How does a nanobody grip a surface of hydrophobic strands and helices, edged with a few charged and polar groups? Nonpolar side chains need close-fitting neighbors, and any polar group that loses its water needs a new partner. That is the problem posed by this site on excinuclease ABC subunit C, from the Bacteroidota/Chlorobiota group.

Target sequence: MNYFTYIIQSESTEKLYIGQTNNIQNRLLQHNSDISLSTKNKGPWKILFVKGFESRTEAILPEKKLKAFKNKQRILRWIELNSP

Starting nanobody: QVQLVESGGGSVQAGGSLRLSCVASGDVGSILTVGWFRQAPGKEREGVAALLIAAGIPYYADSVKGRFTVSLDNAKNTVYLQMNSLKPEDTALYYCAAAGSYTPLWTRPDKYAYWGQGTQVTVSA

Predicted starting complex, target first:
């Protein structure tokens, strides 16, 4: 699997960030080192969800769906209900 | 399909150490998380450790923190559970399990799609 959809949560603000990447390890480092503009100054971040896919197109679909919820509790519920 | 085979169980005295192995085969590229579970007679299966492989992040139950270590040998498709300072209450059948996703609910058996047959660990006083 070369593409990942992920959800992280700020330990300081409890805000969620939803993303897609082809290098999950490097992307998590960027979030926790305040390089990423969208998550800057809100670290540290903990992982709430990661799933791998064979293509970028497949990884983008759940990213878009989750972002469209625009509701933290709906996203958290979705994480609980999603099985492997 | 993924197949998982545990090994390395056995009998040790309290304070001893064992290293369990979980060898994965089949569609191993689909595995994102490996969990270790244990079940003692008359008890529910409980999660003891997990490894989010892509990020290299381990997770541990409070009862084993500082004593157990999970690790990966990518070349061998093998996840290890190093168990140190073993106690009689660690006696159980140990299972590895695999999933294509990660959530904080890593201790729940229903989050894992593939399971090994288990390896017995017995710790005598």

Every structure and outcome here is computed, and none has been tested experimentally. Numbering is sequential along each chain, and mutations are always in the binder. The starting design is the current lead until a variant beats it.

What does Ser30→Arg/Ala54→Tyr/Gly100→Tyr do? Ser30 in CDR1 grazes target Met1, Ala54 in CDR2 rests on target Phe4, and Gly100 in CDR3 brushes target Lys51 and Gly52.

Prediction: The trial is neutral. Tyr54 adds packing on target Met1, but Arg30 and Tyr100 remain peripheral, so the extra bulk apparently buys little.

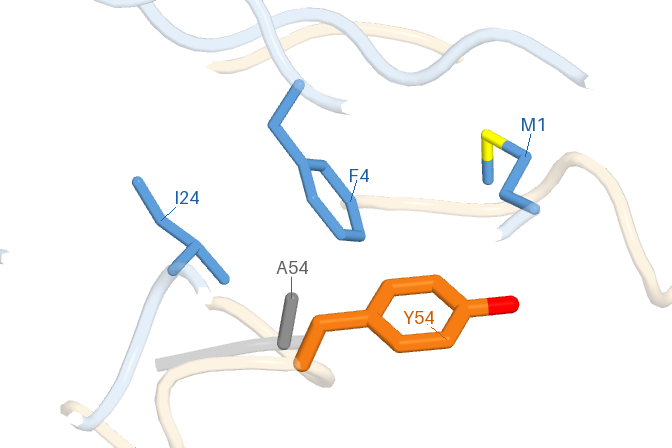
Ala54→Tyr near target Met1, Phe4 and Ile24, with the old side chain gray, the new one orange and target residues blue. These views use one predicted model apiece and draw its polar contacts as dashes; the discussion ignores those that don't recur across predictions.

How about Pro104→Val/Tyr112→Arg, both in CDR3? The proline packs on target Leu48, while the tyrosine skims target Pro84.

Prediction: The variant is a poorer predicted binder, with no reliable placement on the target. Losing proline's rigidity or adding charge could be responsible.

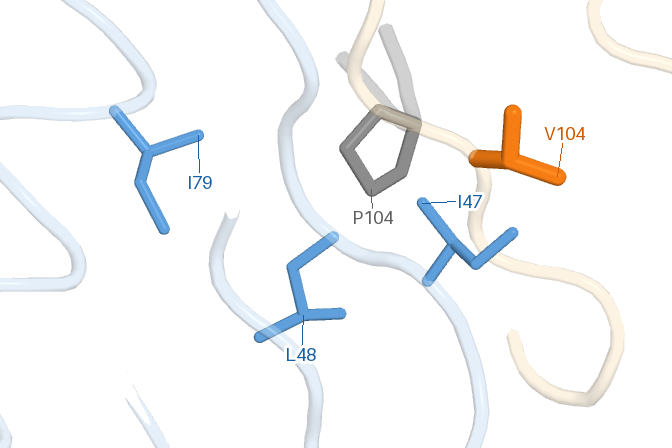
Pro104→Val beside target Ile47, Leu48 and Ile79.

Does Ala99→Leu matter, when this CDR3 alanine makes no consistent target contact?

Prediction: It is deleterious, and the complex becomes uncertain. Contacts do not explain this; perhaps a larger side chain disturbs the base of the loop.

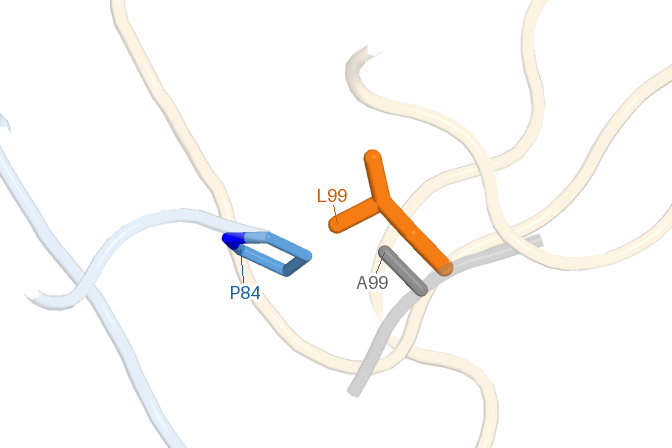
Ala99→Leu with target Pro84.

What follows from Ala54→Pro/Leu105→Tyr? Ala54 touches target Phe4, and Leu105 in CDR3 has no regular partner.

Prediction: The pair is strongly beneficial and becomes the current lead. Pro54 covers target Phe4 and Ile24, Tyr105 lies against the helical target residues Ile79 and Glu80, and binder Leu52 now meets target Val50. Proline may stiffen CDR2 while tyrosine buries fresh surface, though their shares cannot be separated.

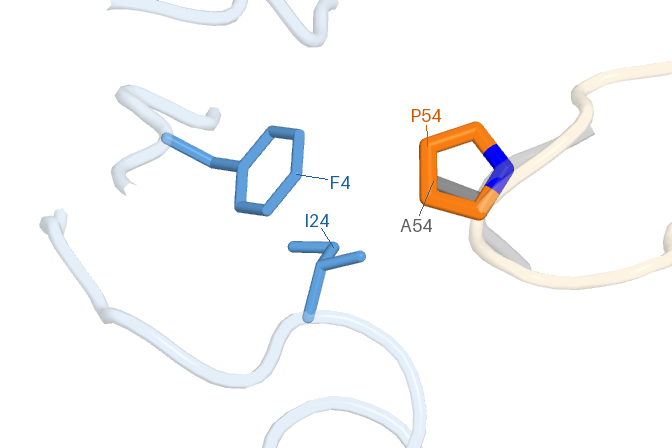
Ala54→Pro beside target Phe4 and Ile24.

What happens with Tyr102→Gly/Tyr105→Arg? Tyr102 in CDR3 packs on target Ile47 and forms a backbone-to-backbone hydrogen bond with target Val50. Tyr105 covers target Ile79 and Glu80.

Prediction: This is a far poorer predicted binder, without a dependable pose. Two packing rings vanish together, and glycine may also loosen the hydrogen-bonded backbone.

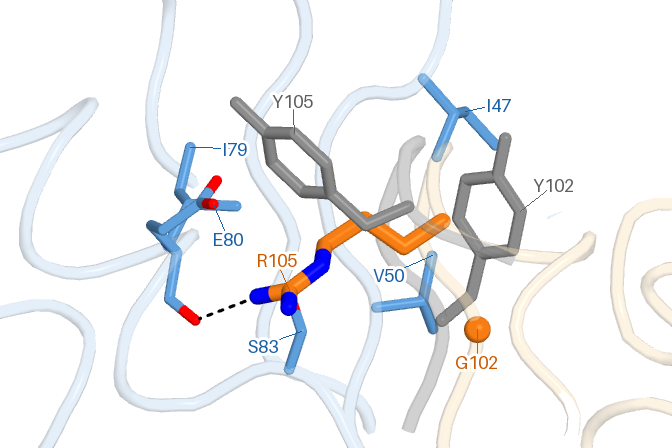
Tyr102→Gly/Tyr105→Arg with target Ile47, Val50, Ile79, Glu80 and Ser83.

And Tyr102→Phe, which removes only the hydroxyl from the residue facing target Ile47 and Val50?

Prediction: The mutation is neutral and is not kept. Packing and backbone bond both survive, and binder Leu52 adds contact with target Ile47. The hydroxyl seems dispensable.

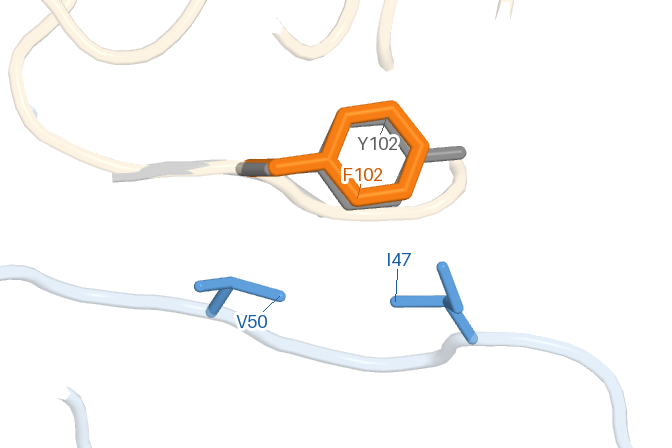
Tyr102→Phe beside target Ile47 and Val50.

What does Pro104→Phe make of the position against target Leu48?

Prediction: It is beneficial and joins the current lead. Phe104 packs on target Leu48 and Ile79 and forms a backbone hydrogen bond with that leucine. Unlike proline, phenylalanine has an amide NH to offer a strand, which may explain the gain together with its ring. Binder Ala55 also gains a backbone hydrogen bond to target Gln25, and Tyr102 now packs on target Val50.

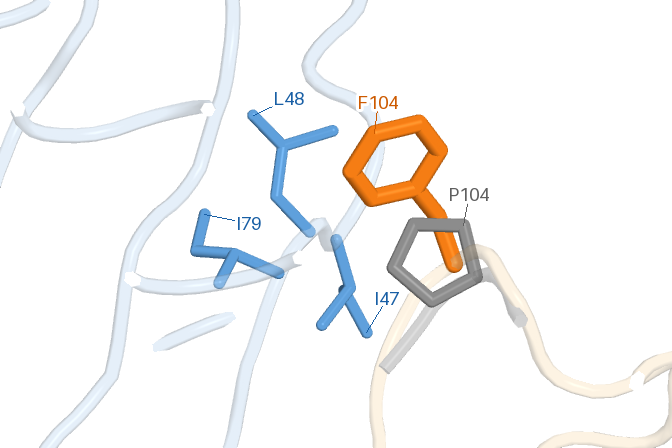
Pro104→Phe among target Ile47, Leu48 and Ile79.

How does Pro54→Ala/Tyr102→Trp/Lys111→Leu fare? Pro54 covers target Phe4 and Ile24, and Tyr102 lies along target Ile47, Leu48 and Val50. Lys111 in CDR3 hydrogen-bonds to the backbone of target Glu80 and Asn82.

Prediction: The combination is deleterious. Ala54 loses target Ile24, while Trp102 keeps its backbone bond but stops packing on target Val50. Leu111 rests on target Ser83 and Pro84 but cannot replace lysine's hydrogen bonds. Binder Arg108 loses its salt bridge to target Glu80, and packing by Phe104 and Ala113 thins. These losses probably add up.

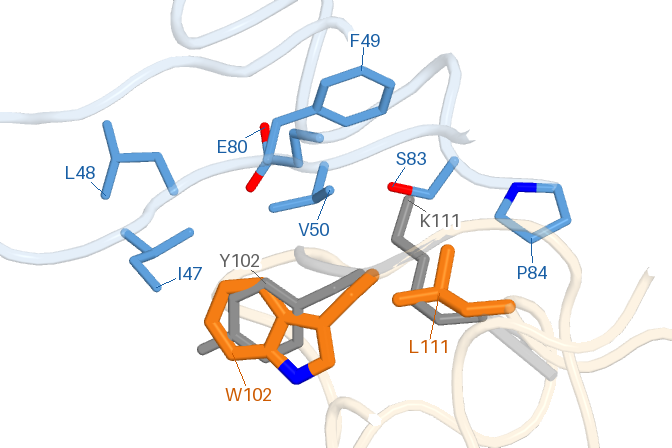
Tyr102→Trp/Lys111→Leu with target Ile47 to Val50, Glu80, Ser83 and Pro84.

What of Ile57→Ser/Ser101→Lys/Tyr102→Ile? Ile57 in CDR2 grazes target Leu28 and Ile47, Ser101 sits against target Lys51, and Tyr102 follows the target strand from Ile47 to Val50.

Prediction: The effect is strongly deleterious, leaving no trustworthy pose. Lysine beside lysine invites repulsion, and isoleucine lacks the ring's flat face, but no single cause is isolated.

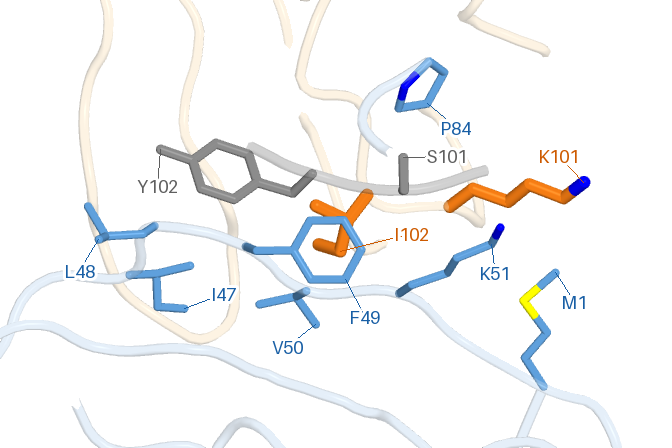
Ser101→Lys/Tyr102→Ile near target Ile47 to Lys51.

What comes of Ile31→Tyr/Pro54→Trp/Tyr105→His? Ile31 in CDR1 brushes target Met1, Pro54 contacts target Phe4 and Ile24, and Tyr105 now packs on target Glu80.

Prediction: A much poorer predicted binder results, its position unresolved. Tryptophan may crowd the site, although tyrosine was tolerated at 54 earlier, so the other two mutations may matter as much.

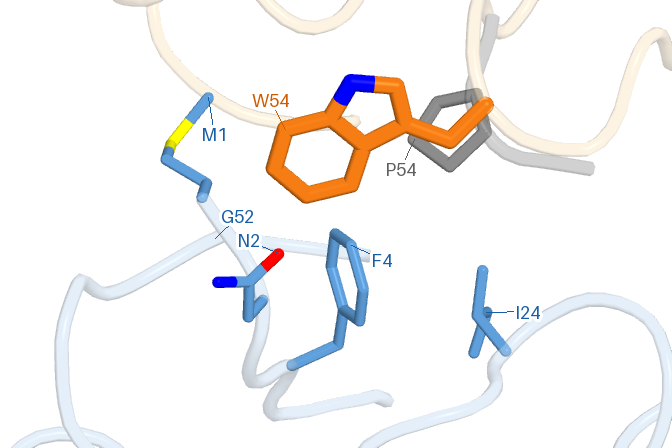
Pro54→Trp, overlaid on the earlier design's pose, near target Met1, Phe4 and Ile24.

Does Tyr102→Phe/Asp110→Glu change anything? Tyr102 packs on target Ile47, Leu48 and Val50, while Asp110 in CDR3 just reaches target Pro84.

Prediction: The pair is neutral. Phe102 keeps target Ile47 and the backbone bond, and Glu110 only skims target Ser83 and Pro84. Binder Tyr105 replaces Thr103 on target Ile79, seemingly an even trade.

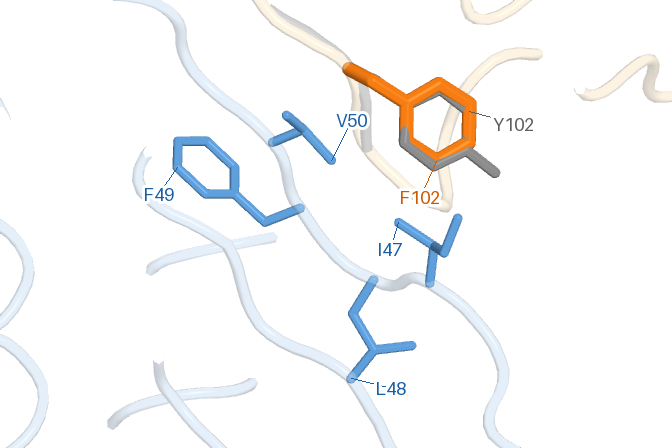
Tyr102→Phe along target Ile47 to Val50.

What about Ile31→Asp/Ile57→Phe? The first isoleucine lightly touches target Met1, the second target Leu28 and Ile47.

Prediction: This is strongly deleterious, and no convincing complex forms. Such faint contacts explain little; either isoleucine may help shape its loop.

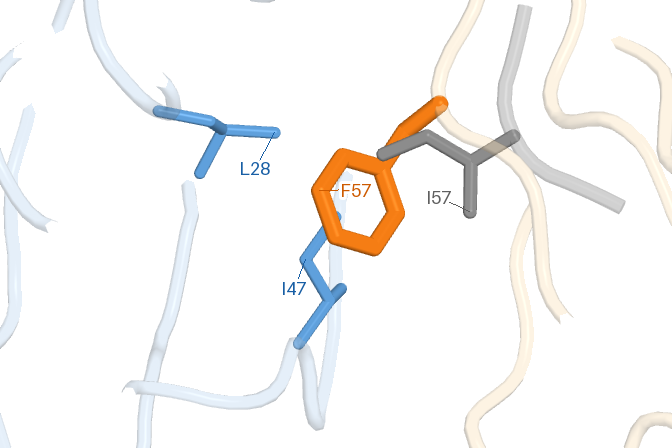
Ile57→Phe near target Leu28 and Ile47.

How does the interface respond to Ala99→Ile/Tyr105→Arg? Ala99 now grazes target Pro84, and Tyr105 rests on target Glu80.

Prediction: The variant is a far poorer predicted binder, with an uncertain pose. Arginine could in principle pair with the glutamate, yet both trials containing it fare badly. Enlarging Ala99 was already harmful alone, so either mutation could be responsible.

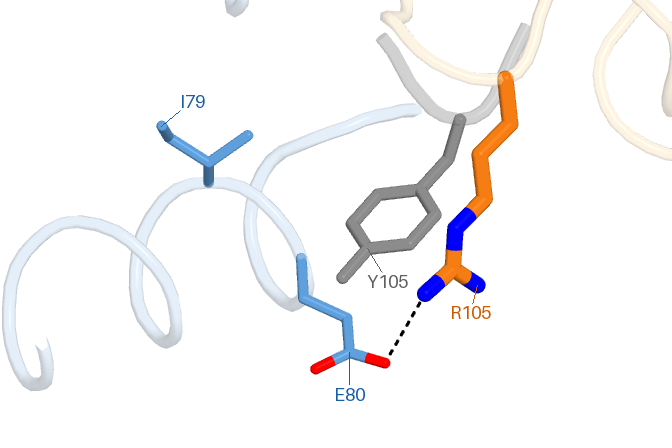
Tyr105→Arg beside target Ile79 and Glu80.

What does Tyr102→Phe do alone, now that Phe104 is present and the tyrosine touches target Ile47, Leu48 and Val50?

Prediction: It is neutral. Phe102 retains target Ile47 and the bond to target Val50, while binder Thr103 leaves target Ile79. The contacts given up appear to be minor.

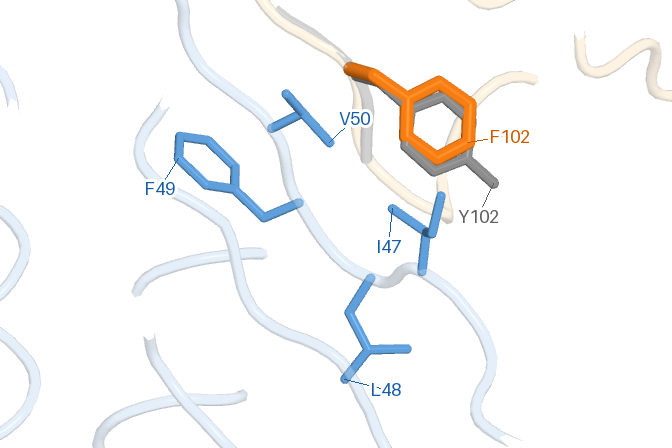
Tyr102→Phe with target Ile47, Leu48, Phe49 and Val50.

And Gly56→Asn/Tyr102→Phe/Asp110→Glu? Gly56 in CDR2 has no lasting contact, Tyr102 lines the same target strand, and Asp110 brushes target Pro84.

Prediction: This is a better predicted binder, and all three mutations enter the current lead. Asn56 grazes target Gln25, Phe102 and Glu110 sit as they did when paired, and Tyr105 regains target Ile79. Since that pair was neutral, Asn56 probably makes the difference, though its slight contact hardly explains why.

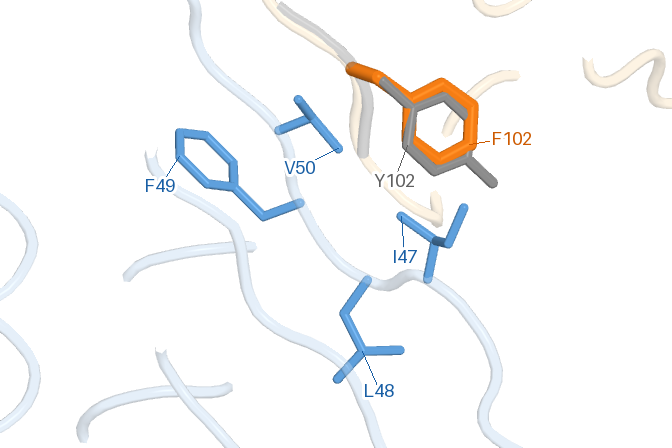
Tyr102→Phe next to target Ile47 to Val50.

Does Tyr112→Phe matter, where the tyrosine only skims target Pro84?

Prediction: The mutation is neutral and is left out. Phenylalanine makes the same glancing contact, suggesting the hydroxyl contributes little.

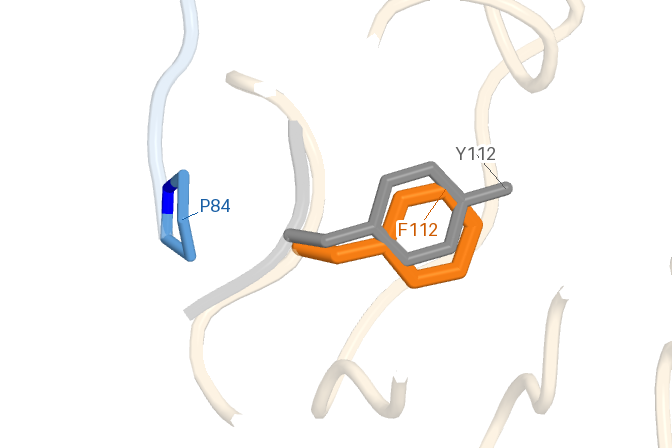
Tyr112→Phe near target Pro84.

What does Leu32→Tyr do to the CDR1 residue nestled among target Phe4, Val50 and Lys51?

Prediction: It is strongly deleterious, with no reliable pose. This niche probably fits leucine but cannot take a longer, rigid, polar-tipped ring.

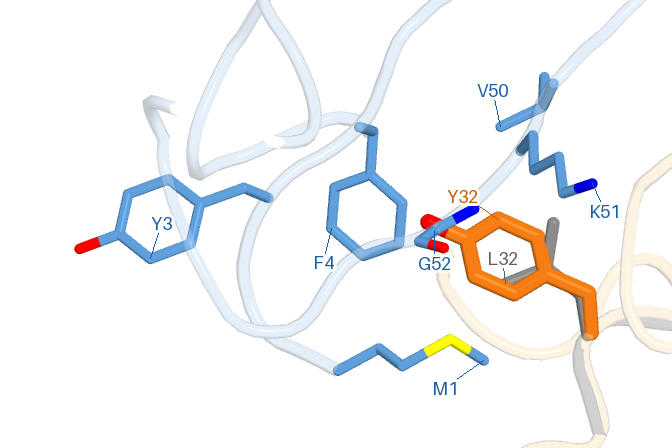
Leu32→Tyr, overlaid on the earlier design's pose, among target Phe4, Val50 and Lys51.

What happens on Phe102→Val, at the residue that packs on target Ile47 and bonds to the backbone of target Val50?

Prediction: The result is a far poorer predicted binder that cannot be placed with confidence. Valine could still make a backbone bond, so the ring's broad packing is the likely loss.

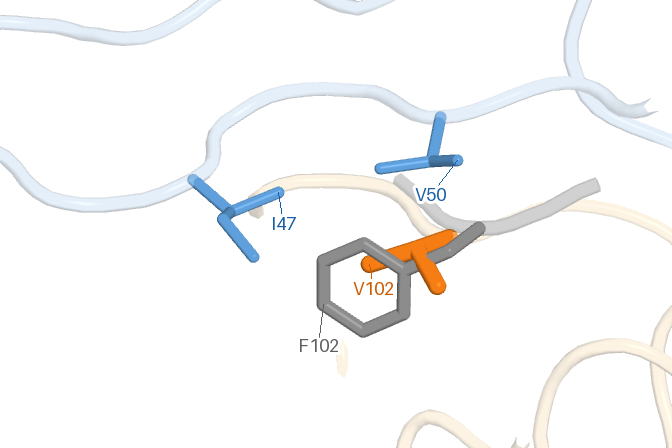
Phe102→Val beside target Ile47 and Val50.

The best design overall carries Ala54→Pro/Gly56→Asn/Tyr102→Phe/Pro104→Phe/Leu105→Tyr/Asp110→Glu. It is a far better predicted binder than the start, with a confidently modelled interface.

Final nanobody: QVQLVESGGGSVQAGGSLRLSCVASGDVGSILTVGWFRQAPGKEREGVAALLIPANIPYYADSVKGRFTVSLDNAKNTVYLQMNSLKPEDTALYYCAAAGSFTFYWTRPEKYAYWGQGTQVTVSA

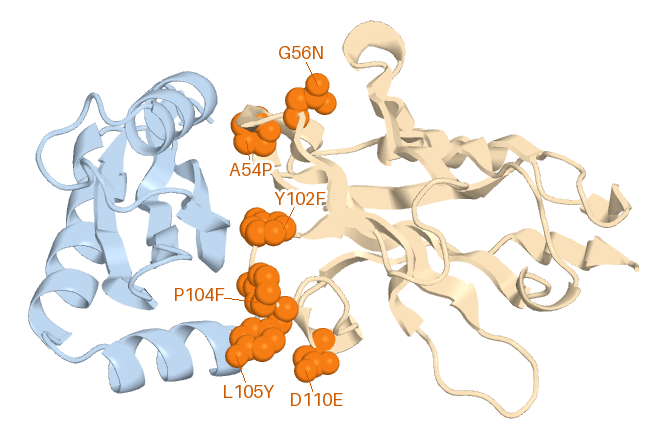
The whole final complex, with the target pale blue, the binder pale orange and side chains that differ from the start as orange spheres.

What does this target want? The predictions favor a CDR3 that hydrogen-bonds along its strand, backbone to backbone, with binder 102 meeting target Val50 and binder 104 meeting target Leu48. They favor phenylalanine or tyrosine at 102 and phenylalanine at 104. Around these, they support binder Leu32 among target Phe4, Val50 and Lys51, binder Pro54 on target Phe4 and Ile24, and binder Tyr105 on target Ile79 and Glu80. At the polar edge, binder Arg108 pairs with target Glu80, Lys111 bonds to the nearby target backbone, and Asn56 seems helpful near target Gln25.

Single mutations argue against tyrosine at 32, leucine at 99 and valine at 102. With less certainty, since these changes came in combination, the predictions also disfavor positive charge at 101 or 105, losing Lys111, and replacing the binder's isoleucines at 31 and 57.